# Designing a minibinder for gamma-glutamylcyclotransferase

The target is gamma-glutamylcyclotransferase from *Rubrivivax rivuli*, possibly just one domain of it.

Target sequence: MGMDEAVTFLSFAYGSNMLTARLRERVSSARPVGTACLPGFSLHWHKVSVDGSGKCDVVEDATSGACVWGVVFAIESAQKDSLDKSEGLGNGYGDRKISVMLGGATLTAQAYVATRTDVAYLPYDWYKALVVAGAHEHALPPHYVAALEAQPFTVDANEERRRKNLLLINAR

Starting binder: QELTDEELLEKLRENLEDVFDIFTDDSDGGENFAPIFFKSNKDLIAALSEDAKELFKKQFEEFIEKNVAEEFREIQRDAMKEYL

In silico complex, binder last:
Amino acid sequence: MGMDEAVTFLSFAYGSNMLTARLRERVSSARPVGTACLPGFSLHWHKVSVDGSGKCDVVEDATSGACVWGVVFAIESAQKDSLDKSEGLGNGYGDRKISVMLGGATLTAQAYVATRTDVAYLPYDWYKALVVAGAHEHALPPHYVAALEAQPFTVDANEERRRKNLLLINAR
Amino acid sequence: QELTDEELLEKLRENLEDVFDIFTDDSDGGENFAPIFFKSNKDLIAALSEDAKELFKKQFEEFIEKNVAEEFREIQRDAMKEYL
Repeated sequence: MGMDEAVTFLSFAYGSNMLTARLRERVSSARPVGTACLPGFSLHWHKVSVDGSGKCDVVEDATSGACVWGVVFAIESAQKDSLDKSEGLGNGYGDRKISVMLGGATLTAQAYVATRTDVAYLPYDWYKALVVAGAHEHALPPHYVAALEAQPFTVDANEERRRKNLLLINAR
Repeated sequence: QELTDEELLEKLRENLEDVFDIFTDDSDGGENFAPIFFKSNKDLIAALSEDAKELFKKQFEEFIEKNVAEEFREIQRDAMKEYL
């Protein structure tokens, strides 16, 4: 029991937070533990965002072999509040504990799961690019990366927001 | 020790951008951006003079117009009226 181990928690990222630089904008202590899959779920891009786009969410899927690939990060517990800061009253995400498979082992990690979705929304181009960049950075399975790359998207008309977010990919 | 109206407005502008970025990412989200912002910043808003509160209302409206999709804008405006 190291004192540092007692002050960290595990978080499973499956969207833009798979990109380490992106996650560290929120929680500077984030360190990748490894690539993992969340069995019994499929990835959707339909979490409703007030910016007019869809964001990633995981949805239970009974299909044989269904899983969502992502990255487990270790984060200092003192930074949990920073990650949850917007979790006040009535937000669209729920915080929950989930079990993921990493290298044949089962880990319990925290994940955000959207409670509001709408199939009419598409992700913005820069958001999809961040998700794909994180998937490449952590060497997610090639067939899974190909599916991410195939996801339809909308070009964000807000050019300042688009440029700001795409710089994270280019600055790597 | 005490922030001026100009310093408070700049801090609120920065917090508005930061909260929105977090709220719209895959770690946070939904339609309820404005209540979360106003609750988190209630002390800074309370410190503004009445004149500065009017300037902040304009700042908030400009932010909503630039960053929030049209179908969600009135929800944010309604929340602003409730907190200011």

Every structure and binding outcome here comes from prediction, and none has been measured.

## The central loop and its flanking helices

What happens when the binder has histidine in place of both Asp26 and Phe33, arginine in place of Asn32 and methionine in place of Glu71? The set is predicted to be very harmful compared with the starting design, our baseline. No reliable pose emerges. In the baseline, loop residue Asp26 hydrogen-bonds to the target's Ser16 and Tyr93, and Glu71 to its Tyr121, but the blame cannot be assigned to any one swap.

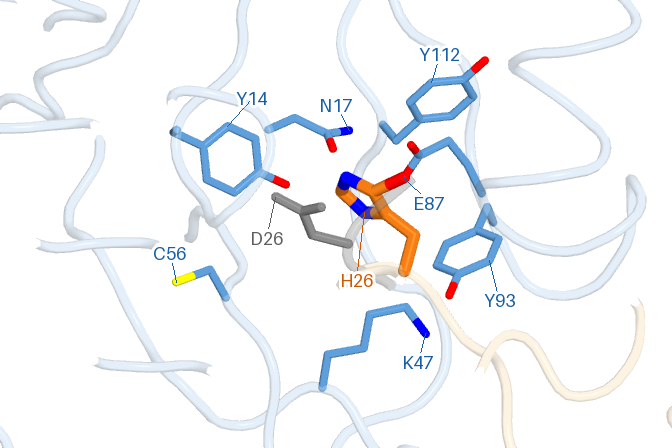
Histidine in place of Asp26 near the target's Tyr14, Lys47 and Tyr93, with the old side chain gray, the new one orange and target residues blue. Throughout, dashed lines are the polar contacts of just the one model drawn; some don't hold up in repeat predictions, and the text doesn't count them.

How about glutamate in place of Asn67, in the third helix? This is predicted to be harmless, with no real gain, so the baseline stays. The residue trades a hydrogen bond to the target's Asn158 for a salt bridge with its Arg161, while the binder's Asp26 lets go of the target's Gly15 and Ser16. The gains and losses may simply cancel.

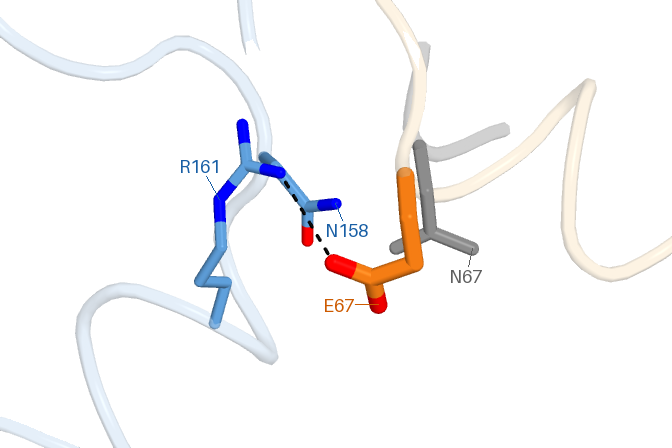
Glutamate in place of Asn67, beside the target's Asn158 and Arg161.

Can the binder take tyrosine in place of Thr24, glutamate in place of Asn32, aspartate in place of Glu71 and tryptophan in place of Phe72? Together they are expected to reduce affinity sharply, and the pose becomes uncertain. Thr24, in the first helix, normally bonds through its backbone to the target's Lys55, and Phe72, in the fourth, rests on its Val48 and Val50. Larger rings could crowd either site.

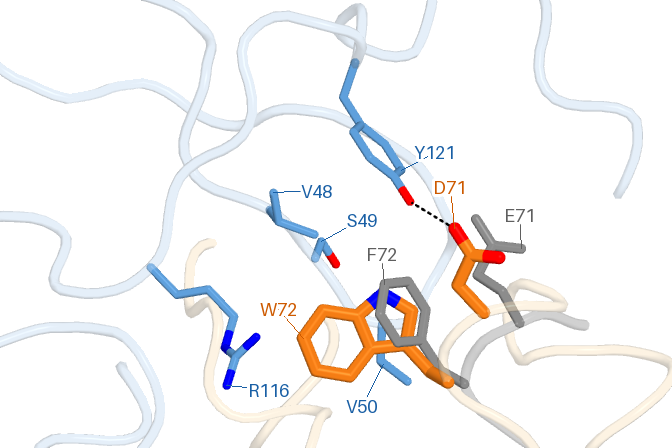
Tryptophan in place of Phe72 and aspartate in place of Glu71, near the target's Val48, Val50 and Tyr121.

What of tryptophan in place of Phe20, lysine in place of Ser27, glutamine in place of Gly30 and leucine in place of Glu31? This round is predicted to be severely damaging and gives no trustworthy pose. Leucine cannot reproduce Glu31's salt bridge with the target's Arg116, and lysine is far longer than the serine lying against its Tyr112. Either could contribute.

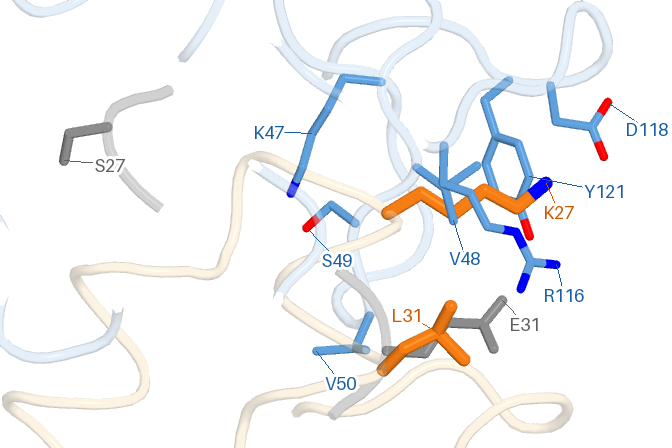
Lysine in place of Ser27 and leucine in place of Glu31, laid onto the baseline pose near the target's Lys47, Val50 and Arg116.

How does the binder fare with arginine in place of Ile22, alanine in place of both Thr24 and Asp26, and aspartate in place of Ile36? The combination is expected to enhance affinity, and all four swaps enter the new baseline.

The pose shifts. Ala24 bonds through its backbone to the target's Ser49 and lies against its Asp51. Ala26 gives up the aspartate's hydrogen bonds and rests on the target's Glu87, to which the binder's Ser27 now bonds. Arg22 only grazes the target's Arg26, where isoleucine had packed, and Asp36 makes no lasting contact. Smaller side chains may let the loop settle differently, though no swap is tested alone.

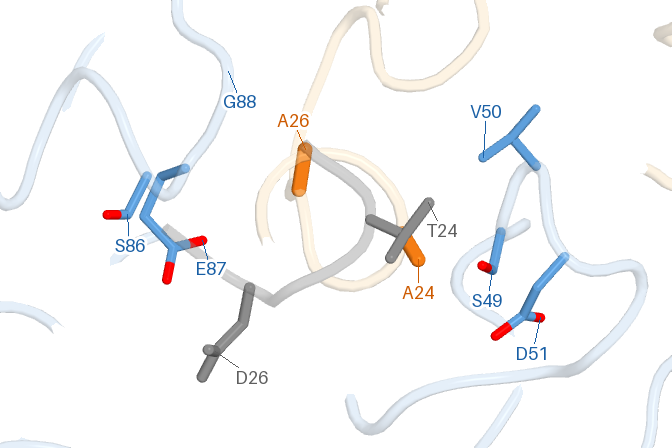
Alanine in place of Asp26 and Thr24, with the old binder laid onto the new pose near the target's Ser49, Asp51 and Glu87.

## Around the target's Val50 and Thr115

What does glycine in place of Phe33, in the second helix, do alone? It is predicted to be very harmful. In this baseline the ring covers the target's Val50, which glycine cannot do, and the binder's Phe20 also comes away from Val50 and Asp51. The two rings seem to form a shared hydrophobic patch, and glycine may loosen the helix too.

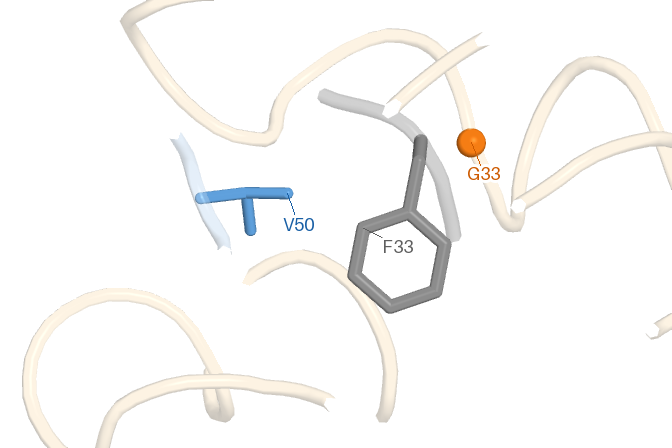
Glycine in place of Phe33, beside the target's Val50.

Suppose we put tyrosine in place of both Ala26 and Ala69, leucine in place of Gly30 and serine in place of Phe72? A steep reduction in affinity is expected, with no dependable pose. Ala26 sits against the target's Glu87 and Ala69 pairs backbones with its Val50, so neither may have room for a ring. Serine also removes Phe72's hydrophobic cover over the target's Val48 and Val50.

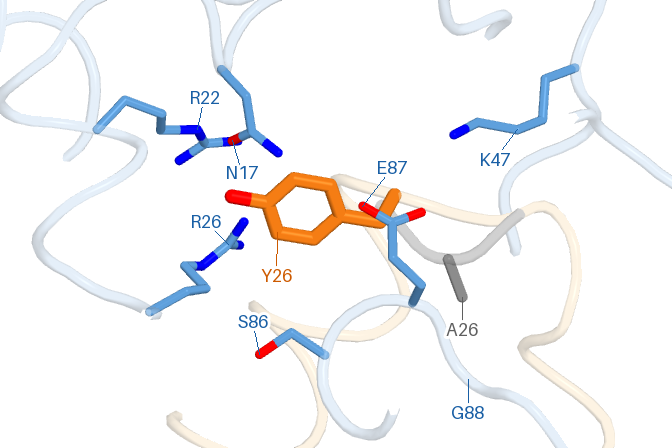
Tyrosine in place of Ala26, laid onto the baseline pose near the target's Arg26, Ser86 and Glu87.

And arginine in place of Phe20, glutamine in place of Arg22, aspartate in place of Glu71 and tryptophan in place of Phe72? These are predicted to be highly damaging, and the binder cannot be placed with certainty. Both altered phenylalanines normally touch the target's Val50. A charged arginine seems a poor partner for that oily side chain, although the other swaps may share the responsibility.

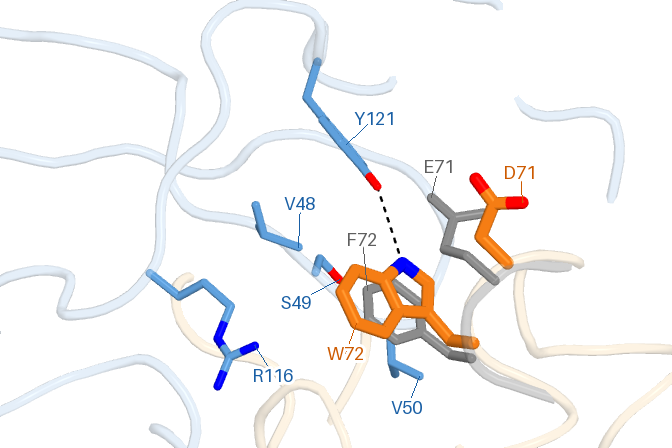
Tryptophan in place of Phe72 and aspartate in place of Glu71, with the target's Val48, Val50 and Arg116.

What follows from alanine in place of Asp28, serine in place of Glu31, arginine in place of Asn67 and valine in place of Ala69? The round is expected to reduce affinity greatly. The binder adopts a different pose, losing Asp28's hydrogen bond to the target's Thr115, Glu31's salt bridge with its Arg116, Asn67's bonds to its Asn158 and Arg161, and Ala69's backbone pairing with its Val50. These polar links probably help fix the orientation.

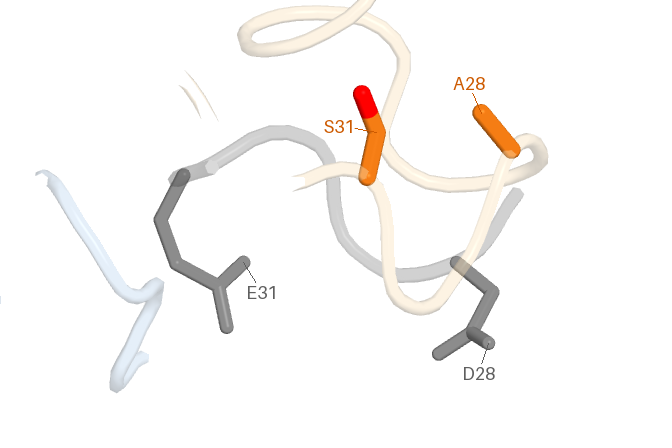
Alanine in place of Asp28 and serine in place of Glu31, with the old binder laid onto the new pose and no target residue close enough to draw.

Is there room for lysine in place of both Asp28 and Glu71, isoleucine in place of Val68 and glycine in place of Ala69? The prediction is that they are very harmful, and no convincing pose forms. The lysines replace acids that hydrogen-bond to the target's Thr115 and Tyr121, and their positive charge may be unwelcome near its Arg116. Glycine could also slacken the loop that pairs with the target's Val50.

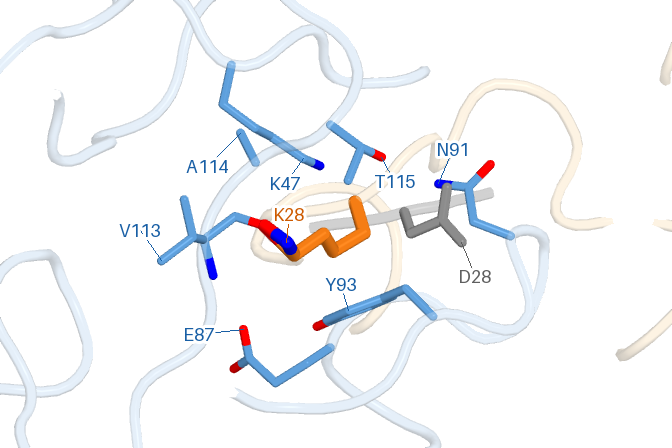
Lysine in place of Asp28, near the target's Lys47, Glu87 and Thr115.

## The amino terminus and the loop region

Does glycine in place of Glu2, near the start of the binder, matter? It is predicted to be harmful. Neither residue has a lasting contact with the target, yet the binder's Ser27 and Asp28 lose backbone bonds to the target's Thr115 and Glu87, respectively. The contacts do not explain this distant effect.

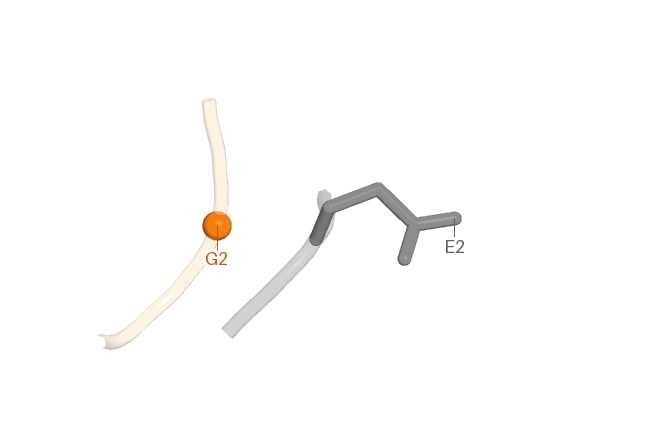
Glycine in place of Glu2, with no target residue near enough to draw.

What about the conservative set of lysine in place of Arg22, glutamate in place of Asp28, isoleucine in place of Val68 and tryptophan in place of Phe72? It is predicted to be severely damaging, leaving the pose unresolved. Glutamate lengthens a side chain fitted against the target's Thr115, and tryptophan enlarges the ring on its Val48 and Val50. Shape may matter as much as chemical class, but tryptophan at 72 has appeared only alongside other swaps.

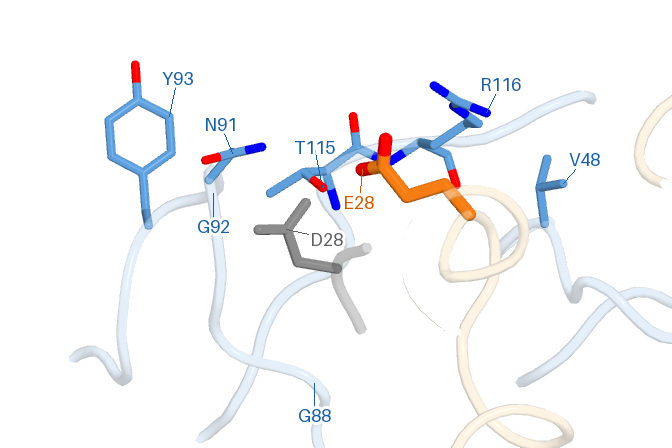
Glutamate in place of Asp28, laid onto the baseline pose near the target's Tyr93, Thr115 and Arg116.

How do methionine in place of both Ala24 and Val68, asparagine in place of Glu31 and lysine in place of Glu71 work together? Affinity is expected to be much reduced, and no pose is credible. Ala24 sits close against the target's Ser49 and Asp51, where methionine may not fit, and neutral asparagine cannot form a salt bridge with its Arg116.

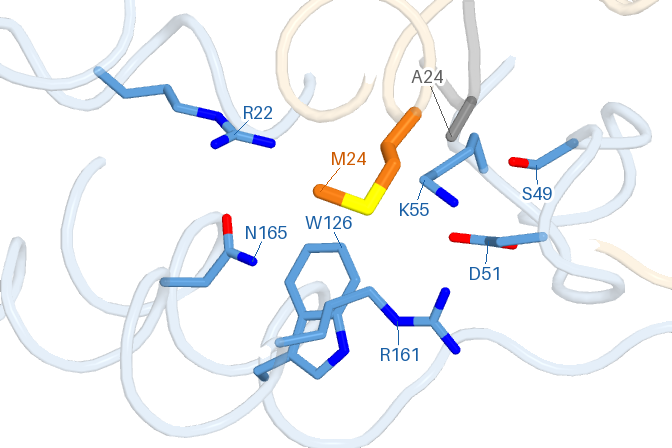
Methionine in place of Ala24, near the target's Ser49, Asp51 and Lys55.

What if we use tyrosine in place of Phe20, glutamine in place of Ser27, and serine in place of both Gly29 and Glu31? This round is predicted to be harmful. Tyr20 stays on the target's Val50 and bonds to its Arg161, while Ser29 bonds to its Lys47. However, Gln27 leans on the target's Tyr14 and Tyr93, abandoning serine's bonds to Glu87 and Thr115, and the bridge to its Arg116 disappears. The new contacts apparently fail to repay those losses.

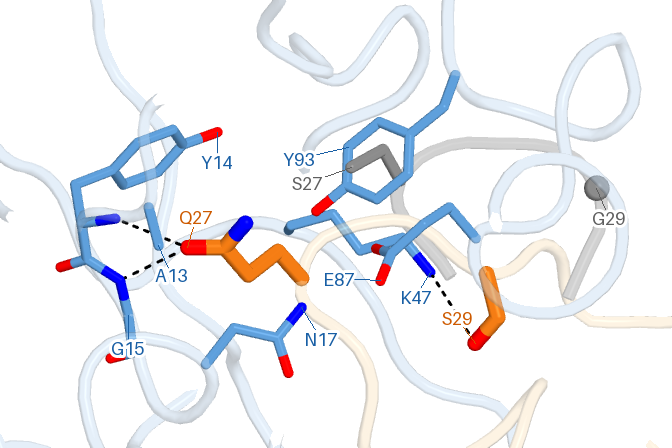
Glutamine in place of Ser27 and serine in place of Gly29, with the old binder laid onto the new pose near the target's Tyr14, Lys47 and Tyr93.

## The first helix and the outer contacts

What does tryptophan in place of Phe23, in the first helix, bring? It is predicted to be helpful and joins the baseline. Phenylalanine only brushed the target's Val50, whereas tryptophan lies on its Gly88. Glycine has no side chain, so it plausibly leaves a flat patch of backbone suited to a broad ring. The loop also adjusts: the binder's Ser27 gains bonds to the backbone of the target's Val113 and Arg116, and Gly29 pairs with its Val50, although Asp28 loses its bonds to Glu87 and Thr115.

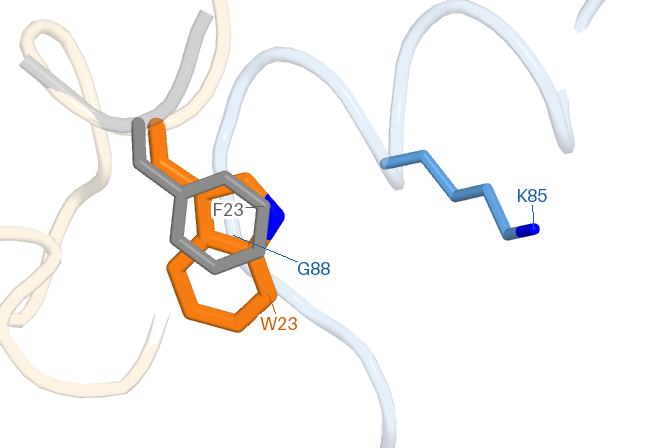
Tryptophan in place of Phe23, beside the target's Lys85 and Gly88.

One position earlier, what about tryptophan in place of Arg22? This is expected to reduce affinity drastically. The binder's arginine rests on the target's Ser86, and the ring touches more, reaching the target's Arg26 and Leu83 too. But the binder's Asp25 loses its links to the target's Lys47 and Lys55, and Ser27 its bond to Val113. The bulk seems to buy local packing by displacing valuable polar contacts.

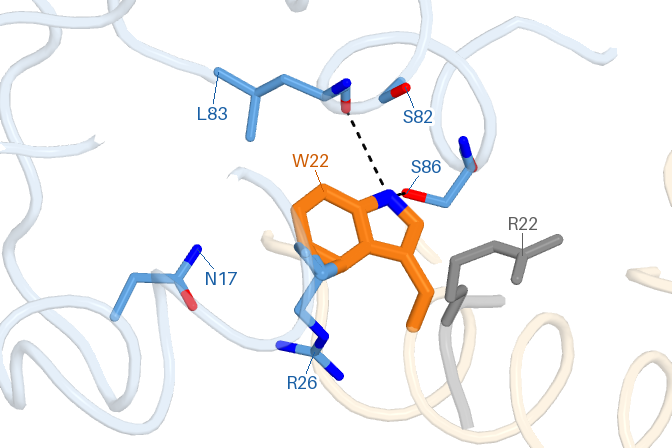
Tryptophan in place of the binder's Arg22, near the target's Arg26, Leu83 and Ser86.

How does the design respond to asparagine in place of Asp21, aspartate in place of Glu31, methionine in place of Lys66 and arginine in place of Glu71? The set is predicted to be very damaging. Asp31 keeps the bridge to the target's Arg116, and Arg71 adds one to its Asp118 while still bonding to Tyr121. However, the neutral residues at 21 and 66 forfeit salt bridges with the target's Lys164 and Glu160, and the binder's Ser27 loses bonds to the target's Val113 and Thr115. These losses probably outweigh the gain.

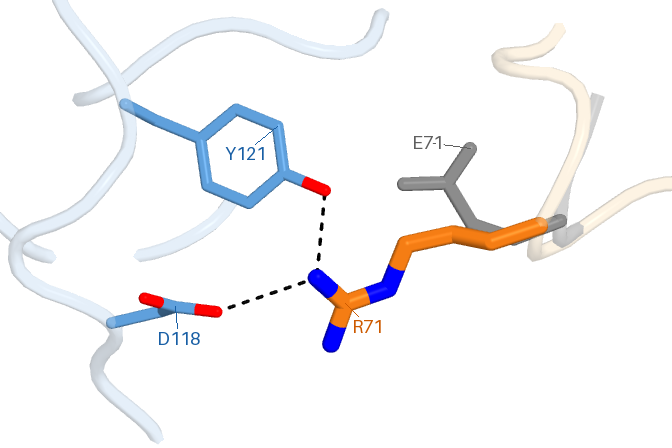
Arginine in place of Glu71, beside the target's Asp118 and Tyr121.

Does leucine in place of Phe20, another hydrophobic side chain, make a difference? It is predicted to be very harmful. Leucine makes no lasting contact where the ring lay on the target's Val50 and Asp51. The pose shifts, and the binder's Ala24 and Asp25 lose their bonds to the target's Ser49, Lys47 and Lys55. The ring's reach and flat face appear to hold this helix in position.

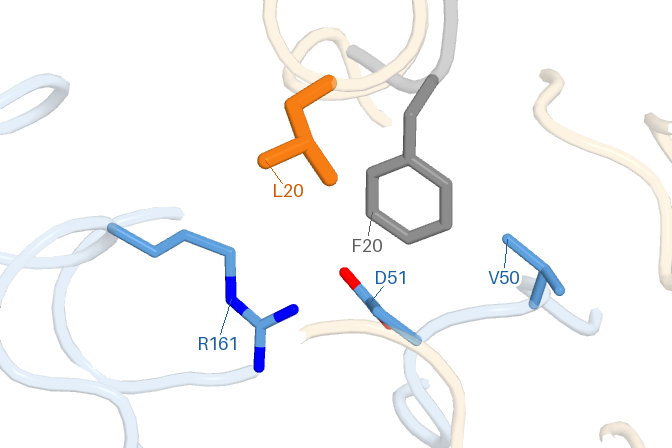
Leucine in place of Phe20, near the target's Val50, Asp51 and Arg161.

## The interface as a whole

The best design carries Arg22, Trp23, Ala24, Ala26 and Asp36. It has a confidently modelled interface and is expected to have greatly enhanced affinity over the start.

Final binder: QELTDEELLEKLRENLEDVFDRWADASDGGENFAPDFFKSNKDLIAALSEDAKELFKKQFEEFIEKNVAEEFREIQRDAMKEYL

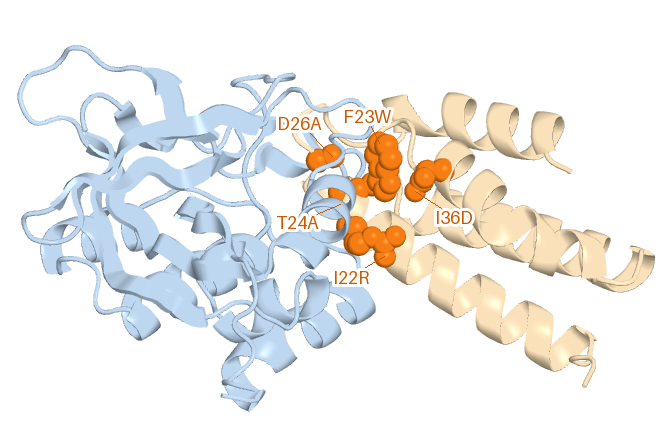
The whole final complex, with the target pale blue, the binder pale orange and side chains that differ from the start as orange spheres.

The predictions favor phenylalanines at binder positions 20, 33 and 72 around the target's Val50, with single swaps supporting 20 and 33. They also favor tryptophan at 23, over the target's Gly88. Small residues appear to suit 24, 26, 27 and 29, perhaps by letting the binder's backbone approach the target, although that evidence comes from grouped swaps.

Charge pairing completes the modelled interface. The binder's Asp25 meets the target's Arg22, Arg26 and Lys55, while Glu17 and Asp21 meet its Lys164, Glu31 its Arg116, and Lys66 its Glu160. Binder position 67 accepts asparagine or glutamate.

The predictions argue against trimming the rings at 20 and 33, putting tryptophan at 22 or glycine at 2, and, less certainly, crowding the central loop or removing salt bridges. An added contact is favored most when the surrounding network survives it.